# An antibody Fv against an acyl carrier protein from Thiocapsa

The site on this Thiocapsa acyl carrier protein is crowded with aspartates and glutamates and offers little greasy surface. A binder must accommodate charged groups that are costly to strip of water.

Target: MIKAVNIDTLSACIKELFPDAADVIIGSETLLDDIPGWDSMSAVNLQTYLATAFGVTTPEEMLSSETSVGEIIEQIRNG

Starting heavy (HC) and light (LC) chains: VH: EVQLVQSGAEVKKPGESLKISCKGSGYDFTEGRIGWVRQMPGKGLEWMGFINPQDSKINYAPSFQGQVTISADKSISTAYLQWSSLKASDTAMYYCARGNPFGRAGVLASWGQGTLVTVSS VL: DIQMTQSPSSLSASVGDRVTITCRASQSISKFLAWYQQKPGKAPKLLIYAASTLQSGVPSRFSGSGSGTDFTLTISSLQPEDFATYYCQQVFERPLTFGQGTKVEIK

Predicted structure:
């Protein structure tokens, strides 16, 4: 099922992919590198998960340590 | 409108402590990281680090790790940059700036006016 | 760390000239580059982000291009108020390094 993208739905997706982040407050300014469990393989995993959850493709190079959750939302909304 | 107002210029001696401030207004202070940028006299810009005011998580540039302390008090919409023992080489202009809360966080869209710190005997 | 190298270090130009400033990254930063203008005694001002997106309120004579390692800032018709130092900054990965700056002087 394709979900509407917002901070709540994206946060839920991140916590599914990164269970150690269950207690982390995820806001629009949260950086990917700040998520417990983020590593060099995470960009590919997140890209795949975003495609499944929201029906969109993000370039892998866009998903770096300095990418914010808010940037991901805007990319998905604006294509 | 987004405004960042910094504390006034400081003249200090080596070995003294100092805490300078950056007060945000016109927006939700917890939205957007606050970065600190040093500009030594006649030199370029150096990213020192930033803080997320929402959770107080700090990221320092390696060359500033252990040299300064970045902090924030979101109840008064203020970020701080602090030295425990100033050196003459700390003489510089220090800017705070707000990162983009909805895009690439390192992009510094709003800047404070700067705080000149002069450290001399 | 990603090093950012600007060229030239300084230039002199006349009002109305087309001015081009380049910035090279030591490794690919995709399009995650910002340009800032700093006038003497003033805080820097964001001009361009994401390599080519103009910040709100910035005159259309400013433009940016590039991706990967090579980026340019262009001023299509230099104005007297464009006397300033220009900095690029990579925002791809920490530490978020700046170029050394390019000083633009008006003849």
């Amino acid at each position: 099922m394709i979900k509407a993208v917002n901070i709540d739905t994206l946060s839920a997706c991140i916590k599914e992919l990164f269970p150690d982040a269950a207690d982390v407050i995820i806001g629009s300014e949260t950086l990917l590198d700040d998520i417990p469990g983020w590593d060099s393989m995470s960009a590919v995993n997140l890209q795949t998960y975003l495609a499944t959850a929201f029906g969109v493709t993000t370039p892998e190079e866009m998903l770096s340590s300095e990418t914010s959750v808010g940037e991901i939302i805007e990319q998905i909304r604006n294509g | 409108e987004v405004q960042l107002v910094q504390s006034g210029a400081e003249v200090k001696k080596p070995g003294e402590s100092l805490k300078i401030s950056c007060k945000g207004s016109g927006y939700d202070f917890t939205e957007g990281r606050i970065g600190w940028v040093r500009q030594m006299p006649g030199k370029g810009l150096e990213w020192m680090g930033f803080i997320n005011p929402q959770d107080s998580k700090i990221n320092y540039a390696p060359s500033f790790q252990g040299q300064v302390t970045i902090s924030a008090d979101k109840s008064i919409s203020t970020a701080y940059l602090q030295w425990s023992s100033l050196k003459a080489s700390d003489t510089a202009m220090y800017y705070c700036a707000r990162g983009n809360p909805f895009g690439r966080a390192g992009v510094l869209a709003s800047w404070g006016q700067g705080t000149l710190v002069t450290v001399s005997s | 760390d990603i090093q950012m190298t600007q060229s030239p270090s300084s230039l002199s130009a006349s009002v109305g000239d087309r001015v081009t400033i380049t910035c090279r990254a030591s490794q690919s930063i995709s399009k995650f580059l910002a340009w800032y203008q700093q006038k003497p005694g003033k805080a820097p001002k964001l001009l361009i982000y994401a390599a080519s997106t103009l910040q709100s309120g910035v005159p259309s004579r400013f433009s940016g291009s590039g991706s990967g390692t090579d980026f340019t800032l262009t001023i299509s018709s230099l104005q007297p108020e464009d006397f300033a130092t220009y900095y690029c900054q990579q925002v791809f990965e920490r530490p978020l390094t700046f170029g050394q700056g390019t000083k633009v002087e008006i003849k």

Numbering runs sequentially along each chain, and residues without HC or LC belong to the target. All structures and binding effects are predictions and may be mistaken.

## HC K57->V + HC R104->D

The starting design is the first running best. It has no reliable pose, so the contacts of these CDR-H2 and CDR-H3 residues are unknown. Predicted affinity decreases, and the pose stays uncertain. Losing two positive charges and adding a negative one plausibly suits an acidic target poorly.

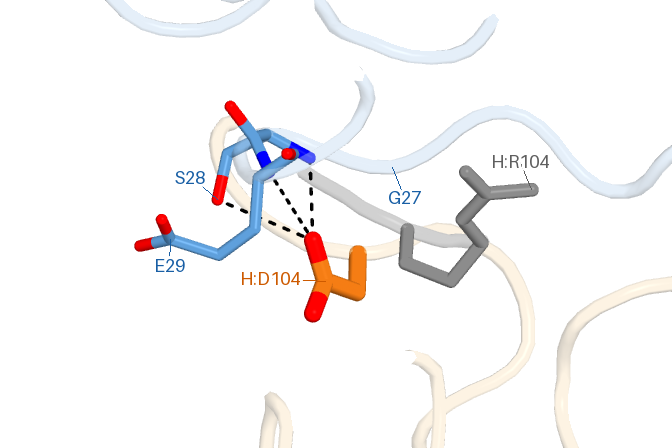
HC R104->D near G27, S28 and E29, with the old binder overlaid on the new pose (old side chain gray, new orange, target blue). Throughout, dashed lines are the polar contacts of just the one model drawn; the discussion ignores those that don't recur across predictions.

## HC F102->Y

This CDR-H3 phenylalanine likewise has no assignable contacts. Predicted affinity increases, making this variant the running best. A pose emerges with the tyrosine against S28, G70 and E74. Its hydroxyl may suit these polar surroundings, though no hydrogen bond is apparent.

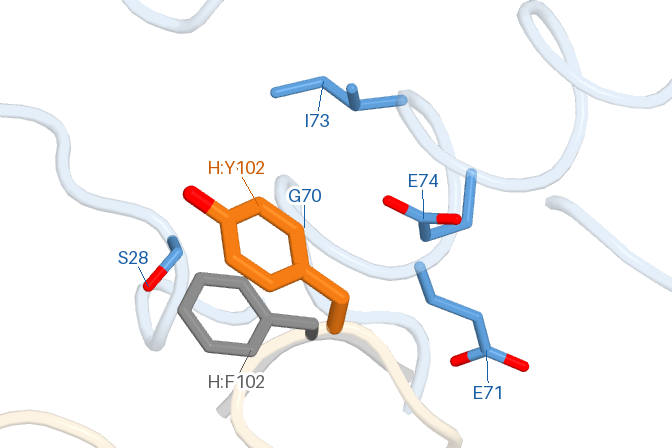
HC F102->Y with S28, G70, I73 and E74.

## LC F32->Y

In CDR-L1, the phenylalanine rests against E61. The substitution brings a large decrease in predicted affinity. The pose becomes unreliable, leaving no contacts to explain why one hydroxyl costs so much.

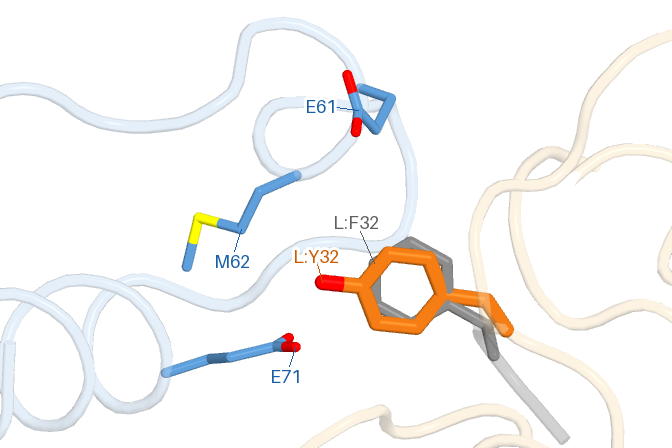
LC F32->Y with E61, M62 and E71.

## HC R33->F + HC F50->Y

HC R33, in CDR-H1, pairs with the charge of E29 and hydrogen-bonds to its backbone. Both it and HC F50, in CDR-H2, lie against L31. Predicted affinity decreases, and no dependable pose remains. Phenylalanine cannot replace the arginine's polar bonds, though the tyrosine may share the blame.

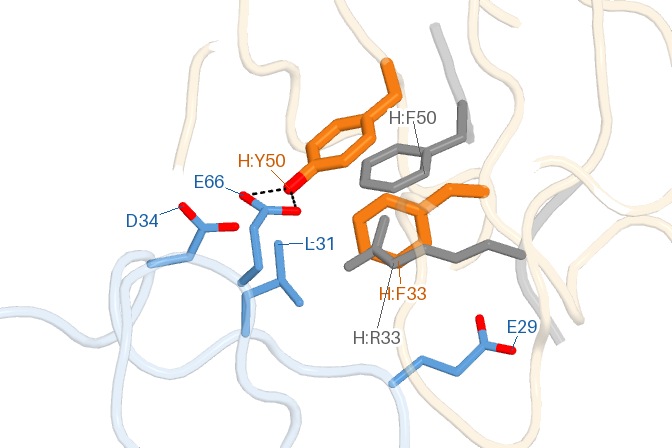
HC R33->F + HC F50->Y with E29, L31 and D34.

## HC Y102->A

The tyrosine covers S28, G70 and E74. With alanine, predicted affinity decreases and the pose is uncertain. A methyl group is probably too small to cover this patch.

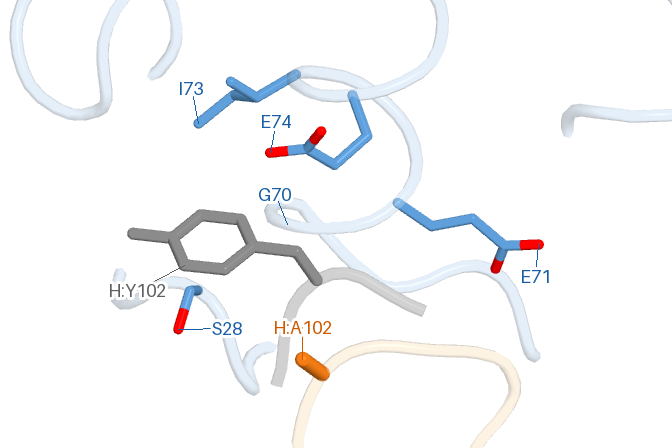
HC Y102->A with S28, G70 and E74.

## HC T30->V + HC R104->Q

HC T30, in CDR-H1, only grazes E29. HC R104 hydrogen-bonds to S64 and T67, lies along E66 and forms a salt bridge with E71. Predicted affinity decreases sharply, with no trustworthy pose. Losing the arginine's charge and reach is the likelier cause, although it is not isolated.

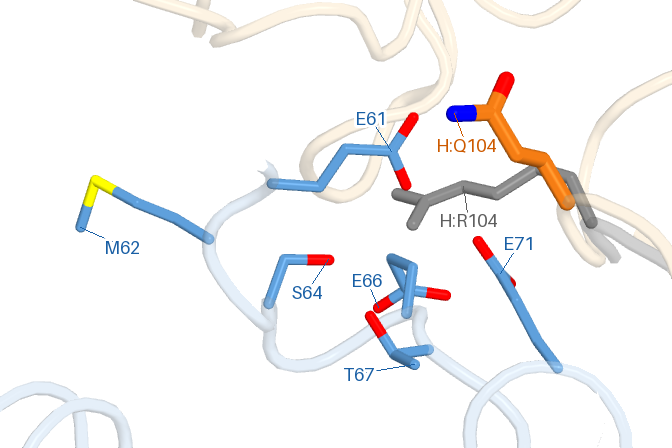
HC R104->Q with S64, E66, T67 and E71.

## HC Y102->Q

Glutamine replaces the ring that sits on S28, G70 and E74. The result is a decrease in predicted affinity and an unsettled pose. Taken with alanine, this suggests that a broad, flat face matters more here than polarity.

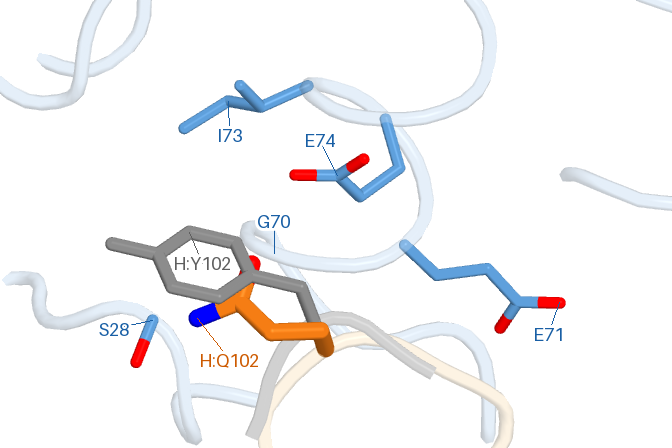
HC Y102->Q with S28, G70 and E74.

## HC G103->Q + LC S30->Y

The CDR-H3 glycine brushes S68 and E71, while the CDR-L1 serine contacts E61. Predicted affinity increases greatly, and the pair joins the running best.

The new residues keep the same partners. Elsewhere, HC P101 gains E29 and HC Y102 trades S28 for I73, while HC K57 loses its salt bridge to D34 and HC D55 comes near that like charge. Tyrosine may cover E61 more fully and glutamine may stiffen the loop, but neither can be credited alone.

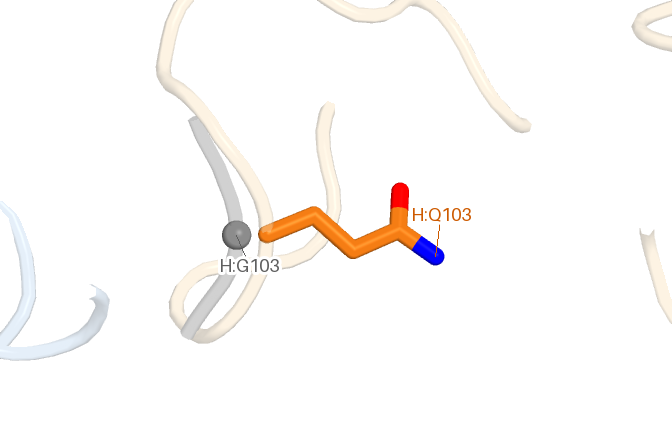
HC G103->Q, with no target residue close enough to be drawn.

## LC F32->Y

The phenylalanine still rests on E61, now in a binder carrying LC Y30. Predicted affinity is essentially unchanged, so the running best stands. The tyrosine only skims E61, M62 and E71. The hydroxyl helps in neither background, and its cost seems to depend on the surrounding interface.

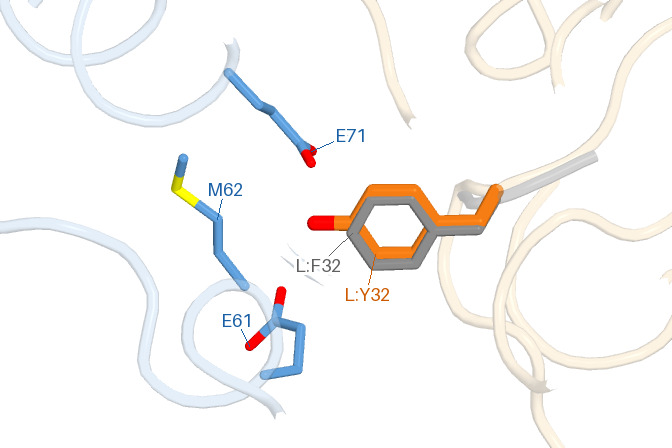
LC F32->Y with E61, M62 and E71.

## HC R33->G

The arginine now bridges to both E29 and D34, bonds to the E29 backbone and leans on L31. Removing its side chain causes a steep decrease in predicted affinity and leaves no reliable pose. It appears to be an anchor, supplying charge, hydrogen bonding and packing at once.

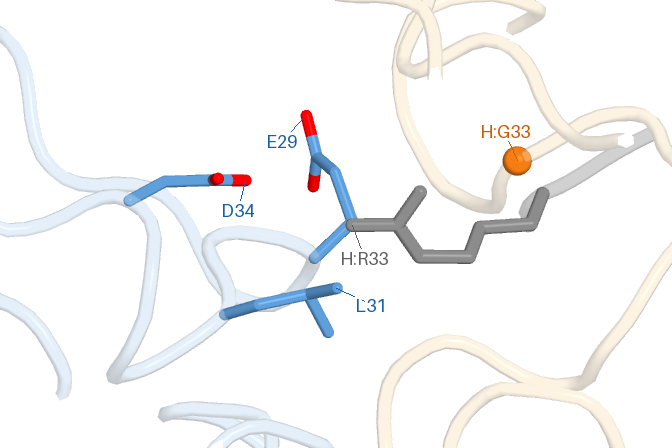
HC R33->G with E29, L31 and D34.

## HC N100->K + HC Y102->F

In CDR-H3, the asparagine lightly touches E29, and the tyrosine sits on G70 and I73. Predicted affinity increases, so both substitutions are carried forward.

Phenylalanine contacts S28, G70 and I73, while the lysine has no lasting partner. HC R33 loses its salt bridge to E29, and HC P101 its packing there. The contacts do not clearly explain the gain, which may reflect long-range attraction to the lysine. The hydroxyl at HC 102 seems dispensable in this setting.

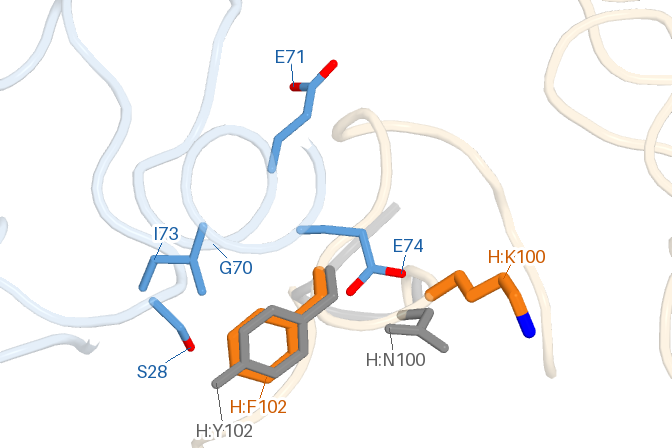
HC N100->K + HC Y102->F with S28, G70 and I73.

## HC F102->E + LC E93->S

The ring lies on S28, G70 and I73, and the CDR-L3 glutamate lies against E66. Predicted affinity decreases. HC E102 contacts only E74, and LC S93 hardly reaches E66. HC E31 and HC R33 gain hydrogen bonds to S28 and E29, respectively, though HC E31 also nears the charge of E29. Exchanging a ring for an acid beside E74 probably contributes to the loss.

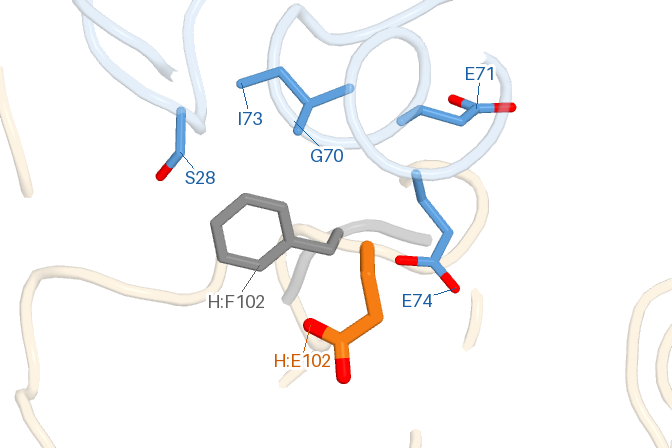
HC F102->E with S28, G70, I73 and E74.

## LC F92->Y + LC R94->S

In CDR-L3, LC F92 grazes E66. LC R94 forms salt bridges with D33 and E66 and also holds E66 through a backbone hydrogen bond. The decrease in predicted affinity is large. Serine scarcely touches E66, tyrosine makes only glancing contacts, and HC G32 loses its bond to E29. The missing salt bridges likely outweigh a new bond from HC R104 to S64.

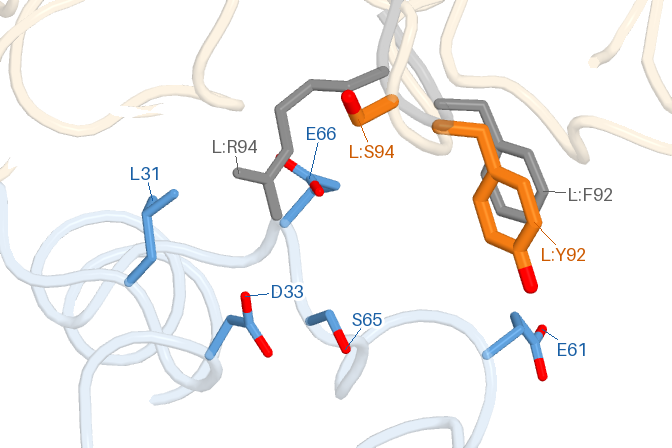
LC F92->Y + LC R94->S with D33, E61 and E66.

## HC E31->K + LC R94->Q

HC E31, in CDR-H1, brushes E29, while LC R94 links D33 and E66. Predicted affinity decreases steeply, and the pose loses definition. The net charge becomes more positive, which suggests that placement matters more than total charge. Both variants lacking LC R94 fare poorly, though each carries a second substitution.

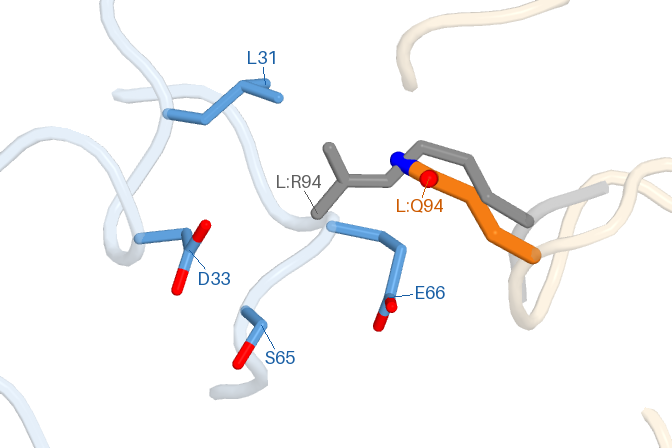
LC R94->Q with L31, D33, S65 and E66.

## HC Q54->Y + HC Q103->G

HC Q54, in CDR-H2, contacts G27 and E29 and hydrogen-bonds to the E29 backbone. HC Q103 skims S68, E71 and E74. Together, the substitutions decrease predicted affinity. Tyrosine lies on I25 and G27 without the backbone bond, glycine no longer reaches E74, and LC E93 leaves E66. The lost bond or a looser CDR-H3 could be responsible.

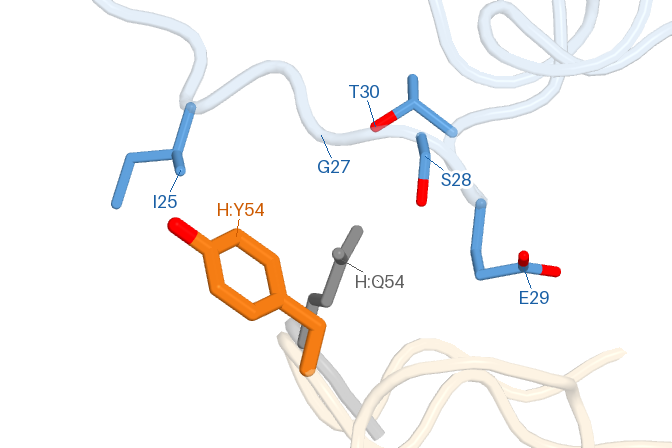
HC Q54->Y with I25, G27 and E29.

## HC N59->V + HC A105->R

HC N59, in CDR-H2, grazes L31, and HC A105, in CDR-H3, sits just within reach of L31, E66 and E71. A large decrease in predicted affinity follows, with no dependable pose. Despite the nearby acids, arginine may be too bulky here, although the valine's effect is unknown.

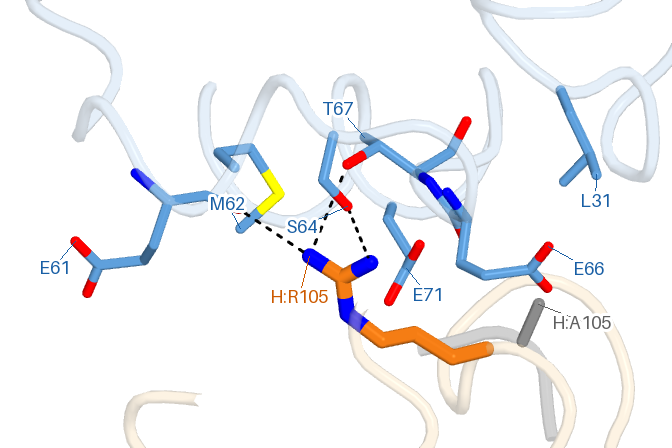
HC A105->R with L31, E66 and E71.

## HC K100->S + HC Q103->G

The lysine has no stable partner, and the glutamine lightly touches S68, E71 and E74. Predicted affinity decreases sharply. Serine brushes E29, glycine misses E74, HC F102 gains it, and LC E93 again leaves E66. Such small shifts hardly explain the loss, hinting that charge or loop shape matters here.

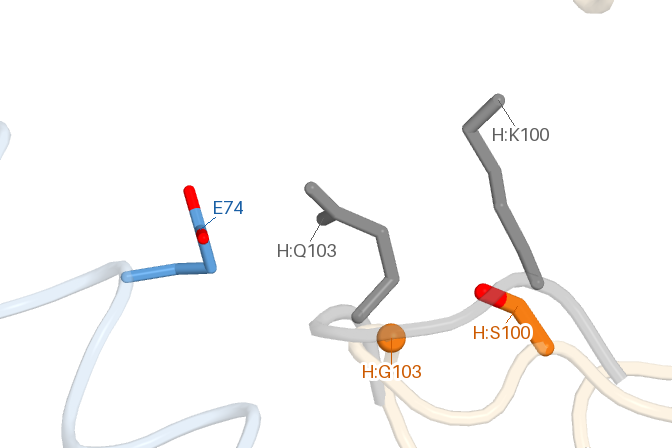
HC K100->S + HC Q103->G with E74.

## What the target wants

The overall best design carries HC N100->K + HC G103->Q + LC S30->Y, with HC 102 back at phenylalanine. Its predicted affinity is far above that of the start, and its modelled interface is moderately confident.

Final sequences: VH: EVQLVQSGAEVKKPGESLKISCKGSGYDFTEGRIGWVRQMPGKGLEWMGFINPQDSKINYAPSFQGQVTISADKSISTAYLQWSSLKASDTAMYYCARGKPFQRAGVLASWGQGTLVTVSS VL: DIQMTQSPSSLSASVGDRVTITCRASQSIYKFLAWYQQKPGKAPKLLIYAASTLQSGVPSRFSGSGSGTDFTLTISSLQPEDFATYYCQQVFERPLTFGQGTKVEIK

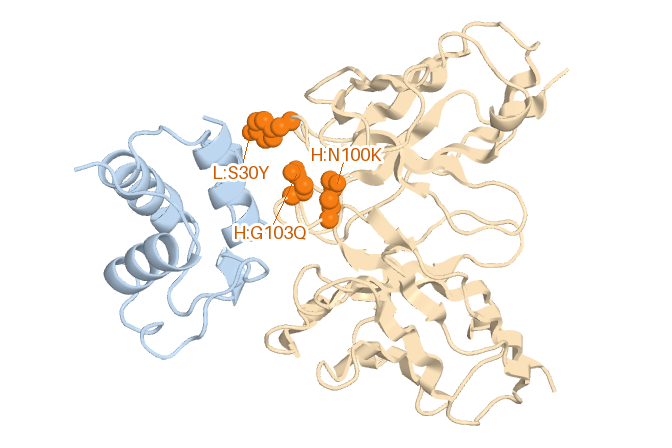
The final complex, with the target pale blue, the binder pale orange and side chains differing from the start as orange spheres.

The predictions favor arginines placed against specific acids: HC R33 at D34, HC R104 at E71 and LC R94 between D33 and E66. They also favor hydrogen bonding around E29, supplied by HC G32, HC R33, HC N52 and HC Q54. HC 102 calls for an aromatic ring over S28, G70 and I73, while HC F50 covers L31 and LC Y30 covers E61. HC K100 and HC Q103 are worth keeping despite little direct contact, although they and LC Y30 are supported only by paired substitutions.

The predictions argue against removing those arginines, putting small, polar or acidic side chains in place of the HC 102 ring, and adding a hydroxyl at LC 32. Extra positive charge is no general remedy, and bulk at HC 105 is probably best avoided.